Fitting a nanobody to a RelE/StbE family toxin

A surface that mixes charges with greasy side chains poses a chemical problem: a binder has to cover the nonpolar patches without stranding the charged groups beside them. The site here offers such a mixture, spread over helices, strands and loops of an addiction module toxin of the RelE/StbE family from Methylococcaceae.

Target sequence: MTYRLKFLPSAKKEREKLDNSVKAQFKTKLEKCLENPHSPANKLRDFDSAYKIKLRLSGYRLVYEVDDQDIIVFVIAVGKRENNVV

Starting nanobody: QVQLQESGGGLVQAGGSLRLSCAVSGSISNISSMDWYRQAPGKQRELVASLLSPRRTEYADSVKGRFTITRDNAKNTVYLQMNSLKPEDTAVYYCHADLDLSALLGNYEEYWGQGTQVTVSS

The two are predicted to dock like this:
Amino acid sequence: MTYRLKFLPSAKKEREKLDNSVKAQFKTKLEKCLENPHSPANKLRDFDSAYKIKLRLSGYRLVYEVDDQDIIVFVIAVGKRENNVV
Amino acid sequence: QVQLQESGGGLVQAGGSLRLSCAVSGSISNISSMDWYRQAPGKQRELVASLLSPRRTEYADSVKGRFTITRDNAKNTVYLQMNSLKPEDTAVYYCHADLDLSALLGNYEEYWGQGTQVTVSS
Repeated sequence: MTYRLKFLPSAKKEREKLDNSVKAQFKTKLEKCLENPHSPANKLRDFDSAYKIKLRLSGYRLVYEVDDQDIIVFVIAVGKRENNVV
Repeated sequence: QVQLQESGGGLVQAGGSLRLSCAVSGSISNISSMDWYRQAPGKQRELVASLLSPRRTEYADSVKGRFTITRDNAKNTVYLQMNSLKPEDTAVYYCHADLDLSALLGNYEEYWGQGTQVTVSS
């Protein structure tokens, strides 16, 4: 079962600021995520159904929430982690 | 093709209420979100409310708790209930639809209504 993907308006704006290489990396990870969005290893601790996707080398991350009733993954934030230690 | 027609605007006193309507017609099966934007004179257009699914709505901080977006699927109509109106809510309000061609690629098709004026007097 494949979930539908939607971006919150603010996340859509954040995505538009990314260069194409970063967008392509998120696209690949989101395609896999939409087939099985519940990933315990990536679950955000204080949230019921929120998860993260990280791009290791660039330091970007994406946060999404899962709606199992409507079968939708909502991207709620996209951005670069600050203060990364390389 | 999607057509959007707003109605319900007008002049209202501060503290009052209005309900805006947006009639939706055409090829509506692919609509991914229905939204209300507003633009005050000399300001940039801003998102007011977004209906992303039957269970998910988002609001601008300036209207949270006062405005409610809803949809009547039988009438193909989206509403914006505006309560506790303030003079700073004065703007042209626009109905907006996103059709999701490919969210993975950021490929959307957008449709806009012509706008309805809301004027809140002090």

Structures and binding changes alike come from a prediction model, not from measurement. Residues are numbered sequentially along each chain, without an antibody numbering scheme.

At the start, the binder's CDR2 lies over target L8, P9 and F74, CDR3 reaches target L5, K12, R15 and the helix bearing K27, and CDR1 touches target K6. Each variant makes replacements in the incumbent, the best design so far, and is compared with it.

1. Problem: Is S53L+E58K a gain-of-affinity pair? Solution: No, predicted affinity falls sharply. In CDR2, binder S53 only grazes target D67, D70, I72 and F74, while E58 rests against target L8. The variant cannot be placed with confidence, so its contacts are unknown. Added bulk or the reversed charge could be responsible.

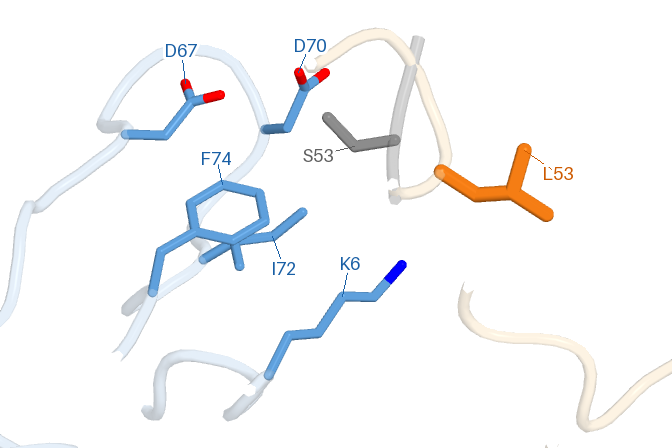
S53L beside target K6, D67, D70, I72 and F74, with the old side chain gray, the new one orange and target residues blue. The close-ups each come from a single predicted structure, whose polar contacts are dashed; the text goes by what most predictions agree on, which may be fewer bonds.

2. Problem: What does P54I+R55N do to affinity? Solution: It lowers predicted affinity greatly. Binder position 54 skims target D70 either way, and N55 trades the arginine's packing against target Q69 for hydrogen bonds to Q69 and D70. These contacts do not explain the drop. Losing a rigid proline, or a positive charge near an acidic loop, may outweigh the new bonds.

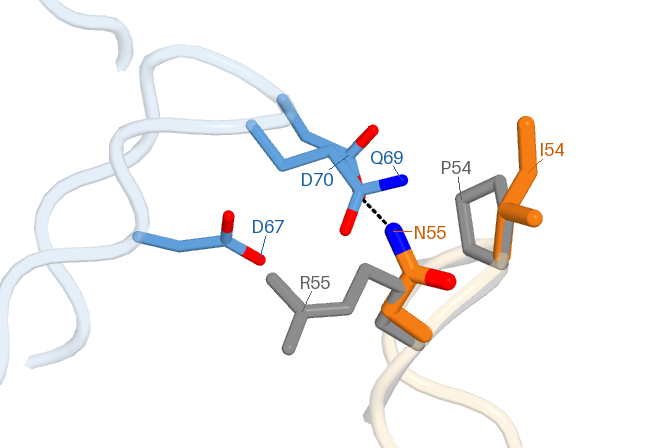
P54I and R55N near target D67, Q69 and D70.

3. Problem: How does D98W fare against the incumbent? Solution: About equally in the model, so the incumbent stays. In CDR3, binder D98 forms a salt bridge with target K12, whereas tryptophan leans against that lysine. Binder D100 takes over the bridge, which may cushion the change, while R56 loses target L8 and L104 loses target L34.

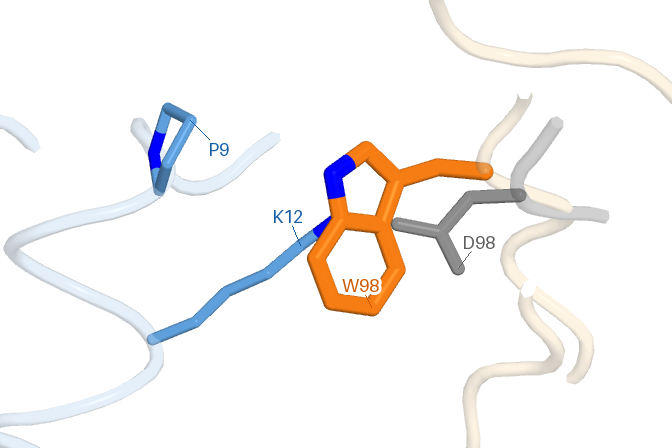
D98W with target P9 and K12.

4. Problem: What happens to binding with R55Y+A103M? Solution: Predicted binding decreases steeply. The incumbent sets R55 against target Q69 and the small CDR3 residue A103 against target L5. The variant yields no reliable arrangement. Methionine may crowd L5, or the acidic loop around Q69 may miss the arginine.

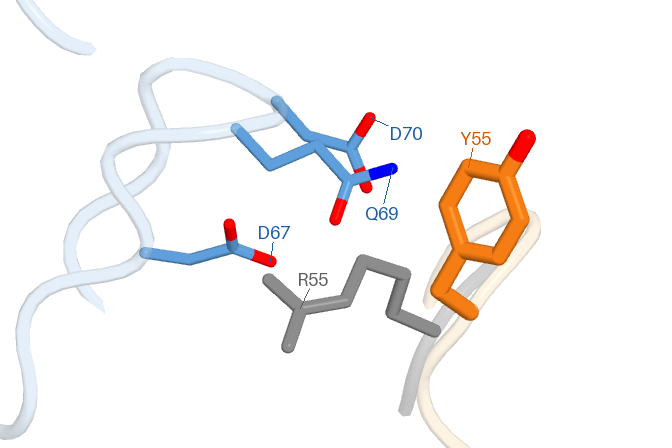
R55Y near target D67, Q69 and D70.

5. Problem: Does S50G+E58G gain affinity? Solution: No, computed affinity is much lower. Binder S50 brushes target P9, and E58 contacts target L8. The model finds no convincing complex once both side chains are gone. Two glycines might loosen the strands supporting CDR2, besides removing those contacts.

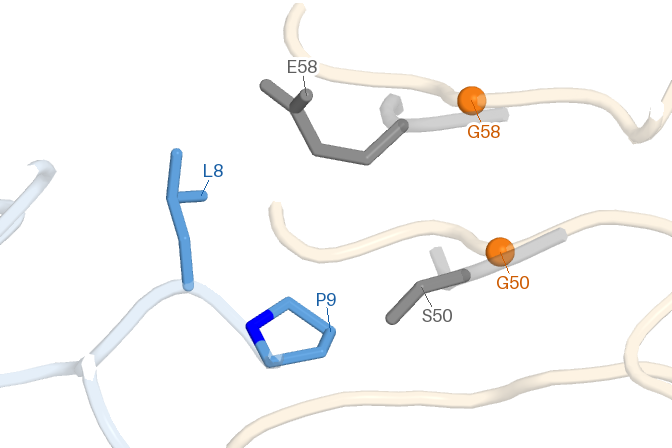
S50G and E58G beside target L8 and P9.

6. Problem: What does R56S+L104P do to affinity? Solution: It cuts predicted affinity heavily. Binder R56 covers target L8 and F74 and pairs with E65. Binder L104 nestles among target L5, K27, L30, E31 and L34, with a backbone hydrogen bond to R15. The variant has no trustworthy docking, plausibly because two well-connected side chains go at once.

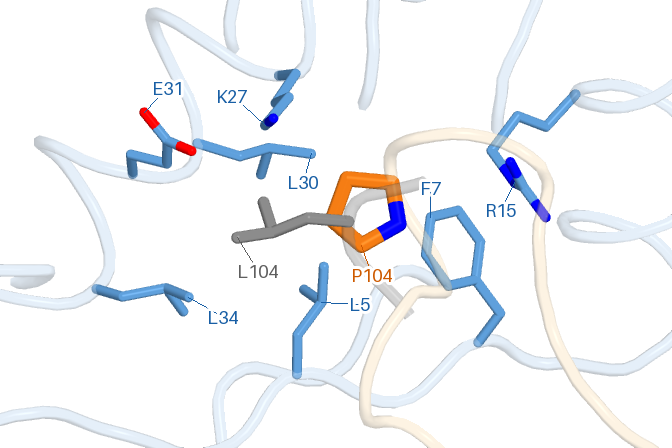
L104P amid target L5, F7, R15, K27, L30, E31 and L34.

7. Problem: How does S32E+L105D compare with the incumbent? Solution: It is predicted to fare about equally and is not kept. Binder E32 retains the backbone hydrogen bond to target K6 and adds packing there. D105 preserves the leucine's contacts with target R15 and K27 and adds a salt bridge to K27. The extra contacts leave the tie unexplained.

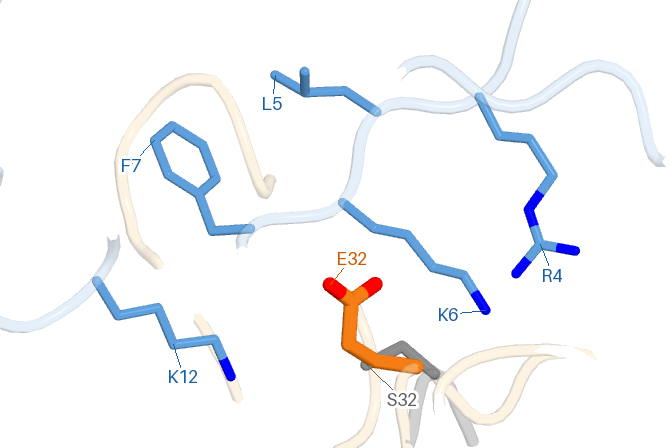
S32E near target R4, L5, K6, F7 and K12.

8. Problem: What happens to binding with S32D alone? Solution: Predicted binding increases, and this variant becomes the incumbent. The CDR1 aspartate keeps the backbone bond to target K6 and gains a salt bridge with target K12, the likely source of the improvement. The longer glutamate in variant 7 makes no such bridge, suggesting that geometry matters along with charge.

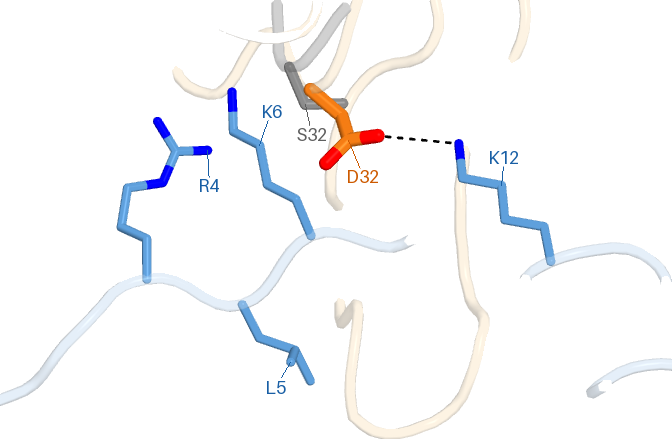
S32D near target R4, L5, K6 and K12.

9. Problem: Is L104F a gain-of-affinity replacement? Solution: No, it greatly reduces predicted affinity. Phenylalanine still touches target K27 and L30, but exchanges L5 and E31 for F7, K23 and F26. The backbone bonds from binder 104 and 105 to target R15 disappear, as does binder A103's contact with L5. The ring apparently cannot settle without displacing the loop.

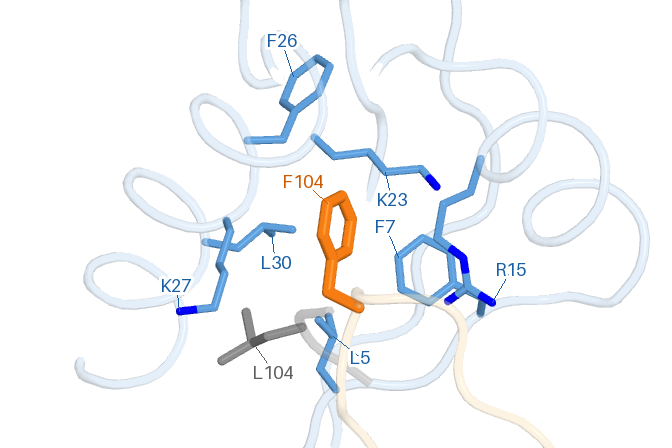
L104F with target L5, F7, R15, K23, F26, K27 and L30.

10. Problem: What does A103V+G106T do to affinity? Solution: It lowers modelled affinity considerably. Binder V103 retains only a glancing contact with target L5, and position 106 shifts from the edge of target R15 to that of K27. Binder L105 reaches target F7 and L30, but L104 leaves L30 and both backbone bonds to R15 vanish. Branched side chains at these small positions may push CDR3 out of register.

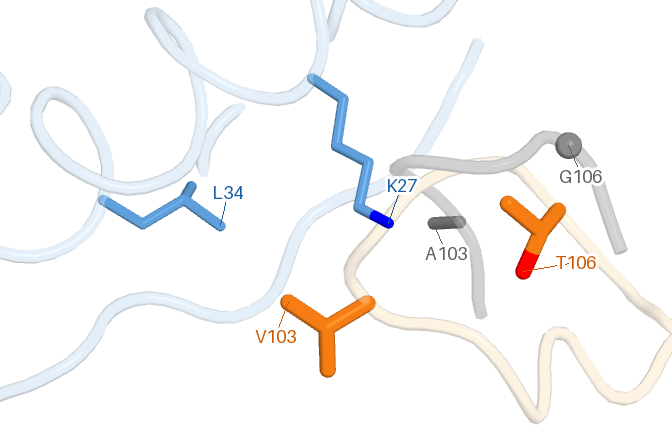
A103V and G106T with target K27 and L34, the old binder overlaid on the new pose.

11. Problem: How does D98T+L105D fare against the incumbent? Solution: Better in the prediction, so both replacements carry forward. Binder T98 gives up the salt bridge to target K12, while D105 adds one to target K27 and keeps its backbone bond to R15. With binder D32 already serving K12, moving an acid toward K27 may distribute charge better. L105D also appears in the tie of variant 7, so it cannot take sole credit.

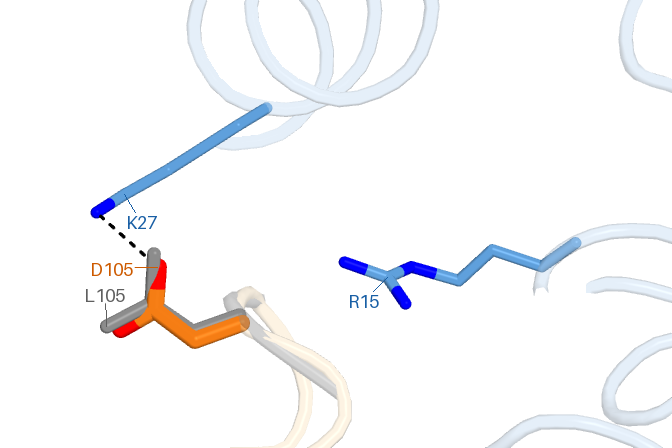
L105D beside target R15 and K27.

12. Problem: What happens to binding with E58L+G106W? Solution: Predicted binding decreases. Binder L58 keeps target P9 but loses L8. W106 spreads across target F7, K12, R15 and E16, where glycine hardly makes contact. Meanwhile, binder L104 and D105 lose their backbone bonds to R15, and D105 stops packing against K27. The new surface seems not to repay those losses.

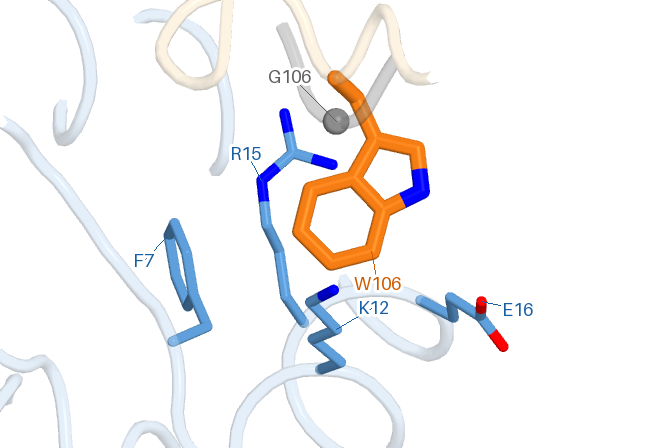
G106W with target F7, K12, R15 and E16.

13. Problem: Does D100E+N107L gain affinity? Solution: Yes, predicted affinity improves, making this the incumbent. In CDR3, binder D100 only brushes target L5, whereas the longer glutamate forms a salt bridge with target R4. Position 107 has no persistent target contact before or after. The bridge is an appealing explanation, but the leucine could help indirectly.

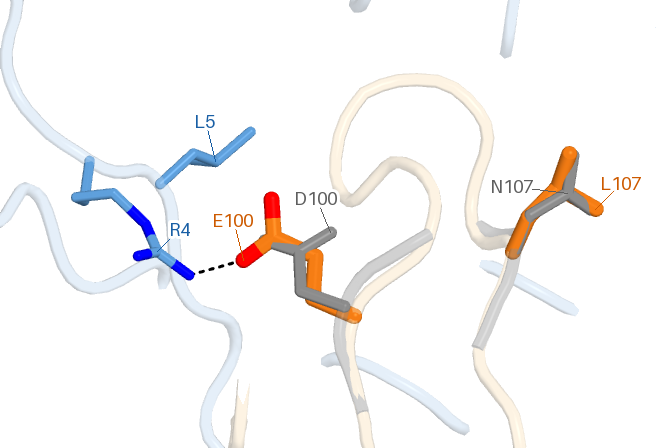
D100E and N107L with target R4 and L5.

14. Problem: What does L104E do to affinity? Solution: It lowers predicted affinity. Glutamate keeps the contacts with target L5 and K27 and the backbone bond to R15, but loses L30 and brings its charge close to target E31. Repulsion and poorer nonpolar packing probably both contribute.

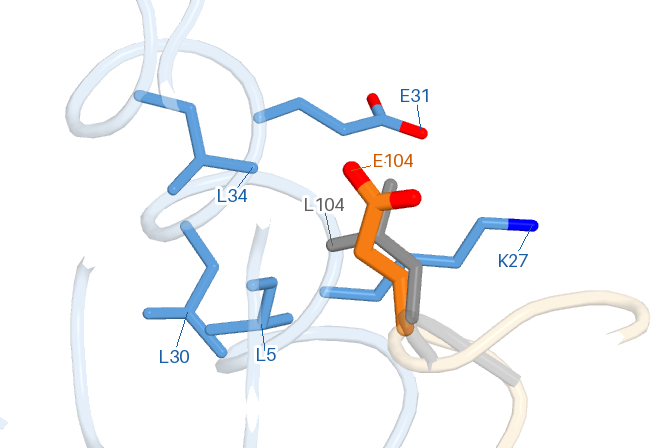
L104E among target L5, K27, L30, E31 and L34.

15. Problem: How does S50D+Y108F compare with the incumbent? Solution: It fares far worse in the model. Locally little changes: binder 50 still skims target P9, and the ring at 108 still lies against target K12. Elsewhere, binder framework residue L47 loses P9, E58 loses L8, and L104 loses its bond to R15. The binder may be shifting, though the contacts do not reveal which replacement is responsible.

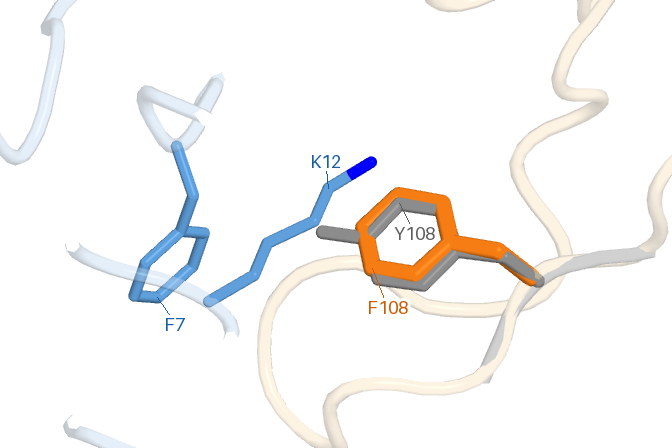
Y108F beside target F7 and K12.

16. Problem: What happens to binding with G106S+Y108K? Solution: Predicted binding drops markedly. Binder S106 gains a hydrogen bond to target R15, but K108 puts a positive charge beside target K12 in place of an aromatic ring. Binder D32 switches from K12 to R4, E100 loses R4, and the backbone bond to R15 passes from D105 to A103. Repulsion may be unsettling this network.

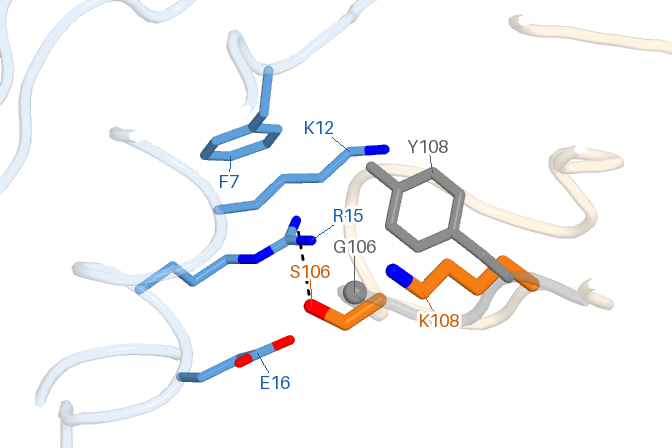
G106S and Y108K near target F7, K12, R15 and E16.

17. Problem: Is R56Y+D105Q a gain-of-affinity pair? Solution: No, computed affinity is far lower. Binder Y56 still covers target L8 and F74, and Q105 still contacts target R15 and K27. However, the salt bridges to target E65 and K27 both go, and binder L52 loses F74. Packing alone seems a poor substitute for these charge pairs.

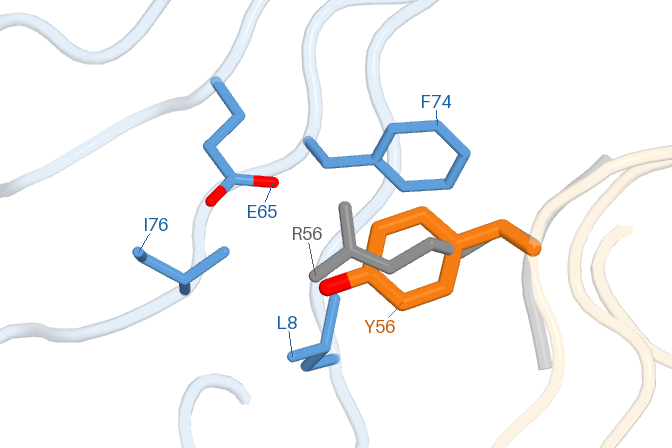
R56Y with target L8, E65, F74 and I76.

18. Problem: What does A103G+Y108R do to affinity? Solution: It lowers predicted affinity substantially. Without the alanine methyl, binder 103 merely grazes target L5 and F7. R108 lies against target K12 but brings a like charge, and binder D32 loses its bridge to K12. This echoes variant 16 and suggests repulsion, although the glycine may also contribute.

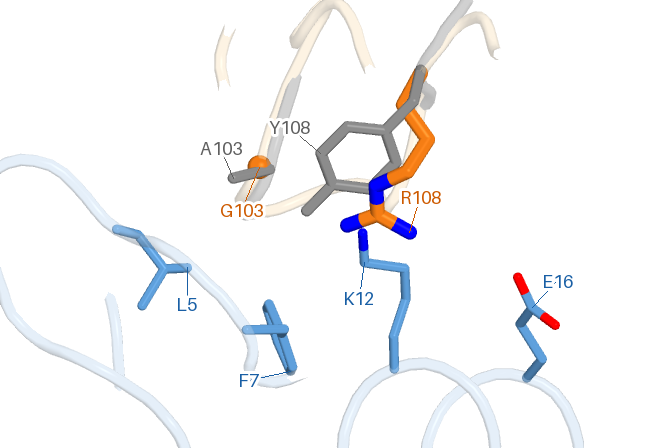
A103G and Y108R near target L5, F7, K12 and E16.

The best design overall is variant 13, carrying S32D+D98T+D100E+L105D+N107L. It is predicted to bind far better than the starting nanobody, with a confidently modelled interface.

Final sequence: QVQLQESGGGLVQAGGSLRLSCAVSGSISNIDSMDWYRQAPGKQRELVASLLSPRRTEYADSVKGRFTITRDNAKNTVYLQMNSLKPEDTAVYYCHATLELSALDGLYEEYWGQGTQVTVSS

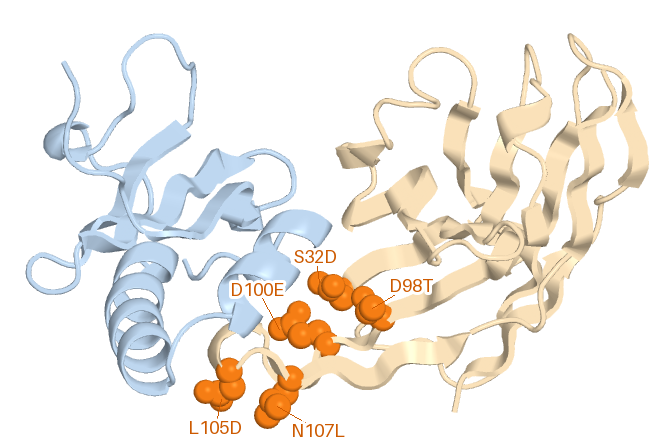
The whole final complex, with the target pale blue, the binder pale orange and side chains that differ from the start as orange spheres.

What does this target want? The predictions favor well-placed acids facing its basic residues: binder D32 for K12, E100 for R4 and D105 for K27. Only S32D shows its benefit in isolation. On the acidic side, they favor keeping binder R55 by target Q69 and D70, and R56 paired with E65. Binder L47, L52, R56 and E58 together cover the nonpolar patch of target L8, P9 and F74.

In CDR3, the predictions favor leucine at 104 against target L5, K27, L30 and E31, with the backbone of 104 and 105 bonded to target R15. They also favor retaining the small A103 and G106, and Y108 against target K12, though evidence for these comes from paired replacements. They disfavor a ring or an acid at 104, a positive charge at 108, and added bulk that gains contacts at the expense of the backbone bonds to R15.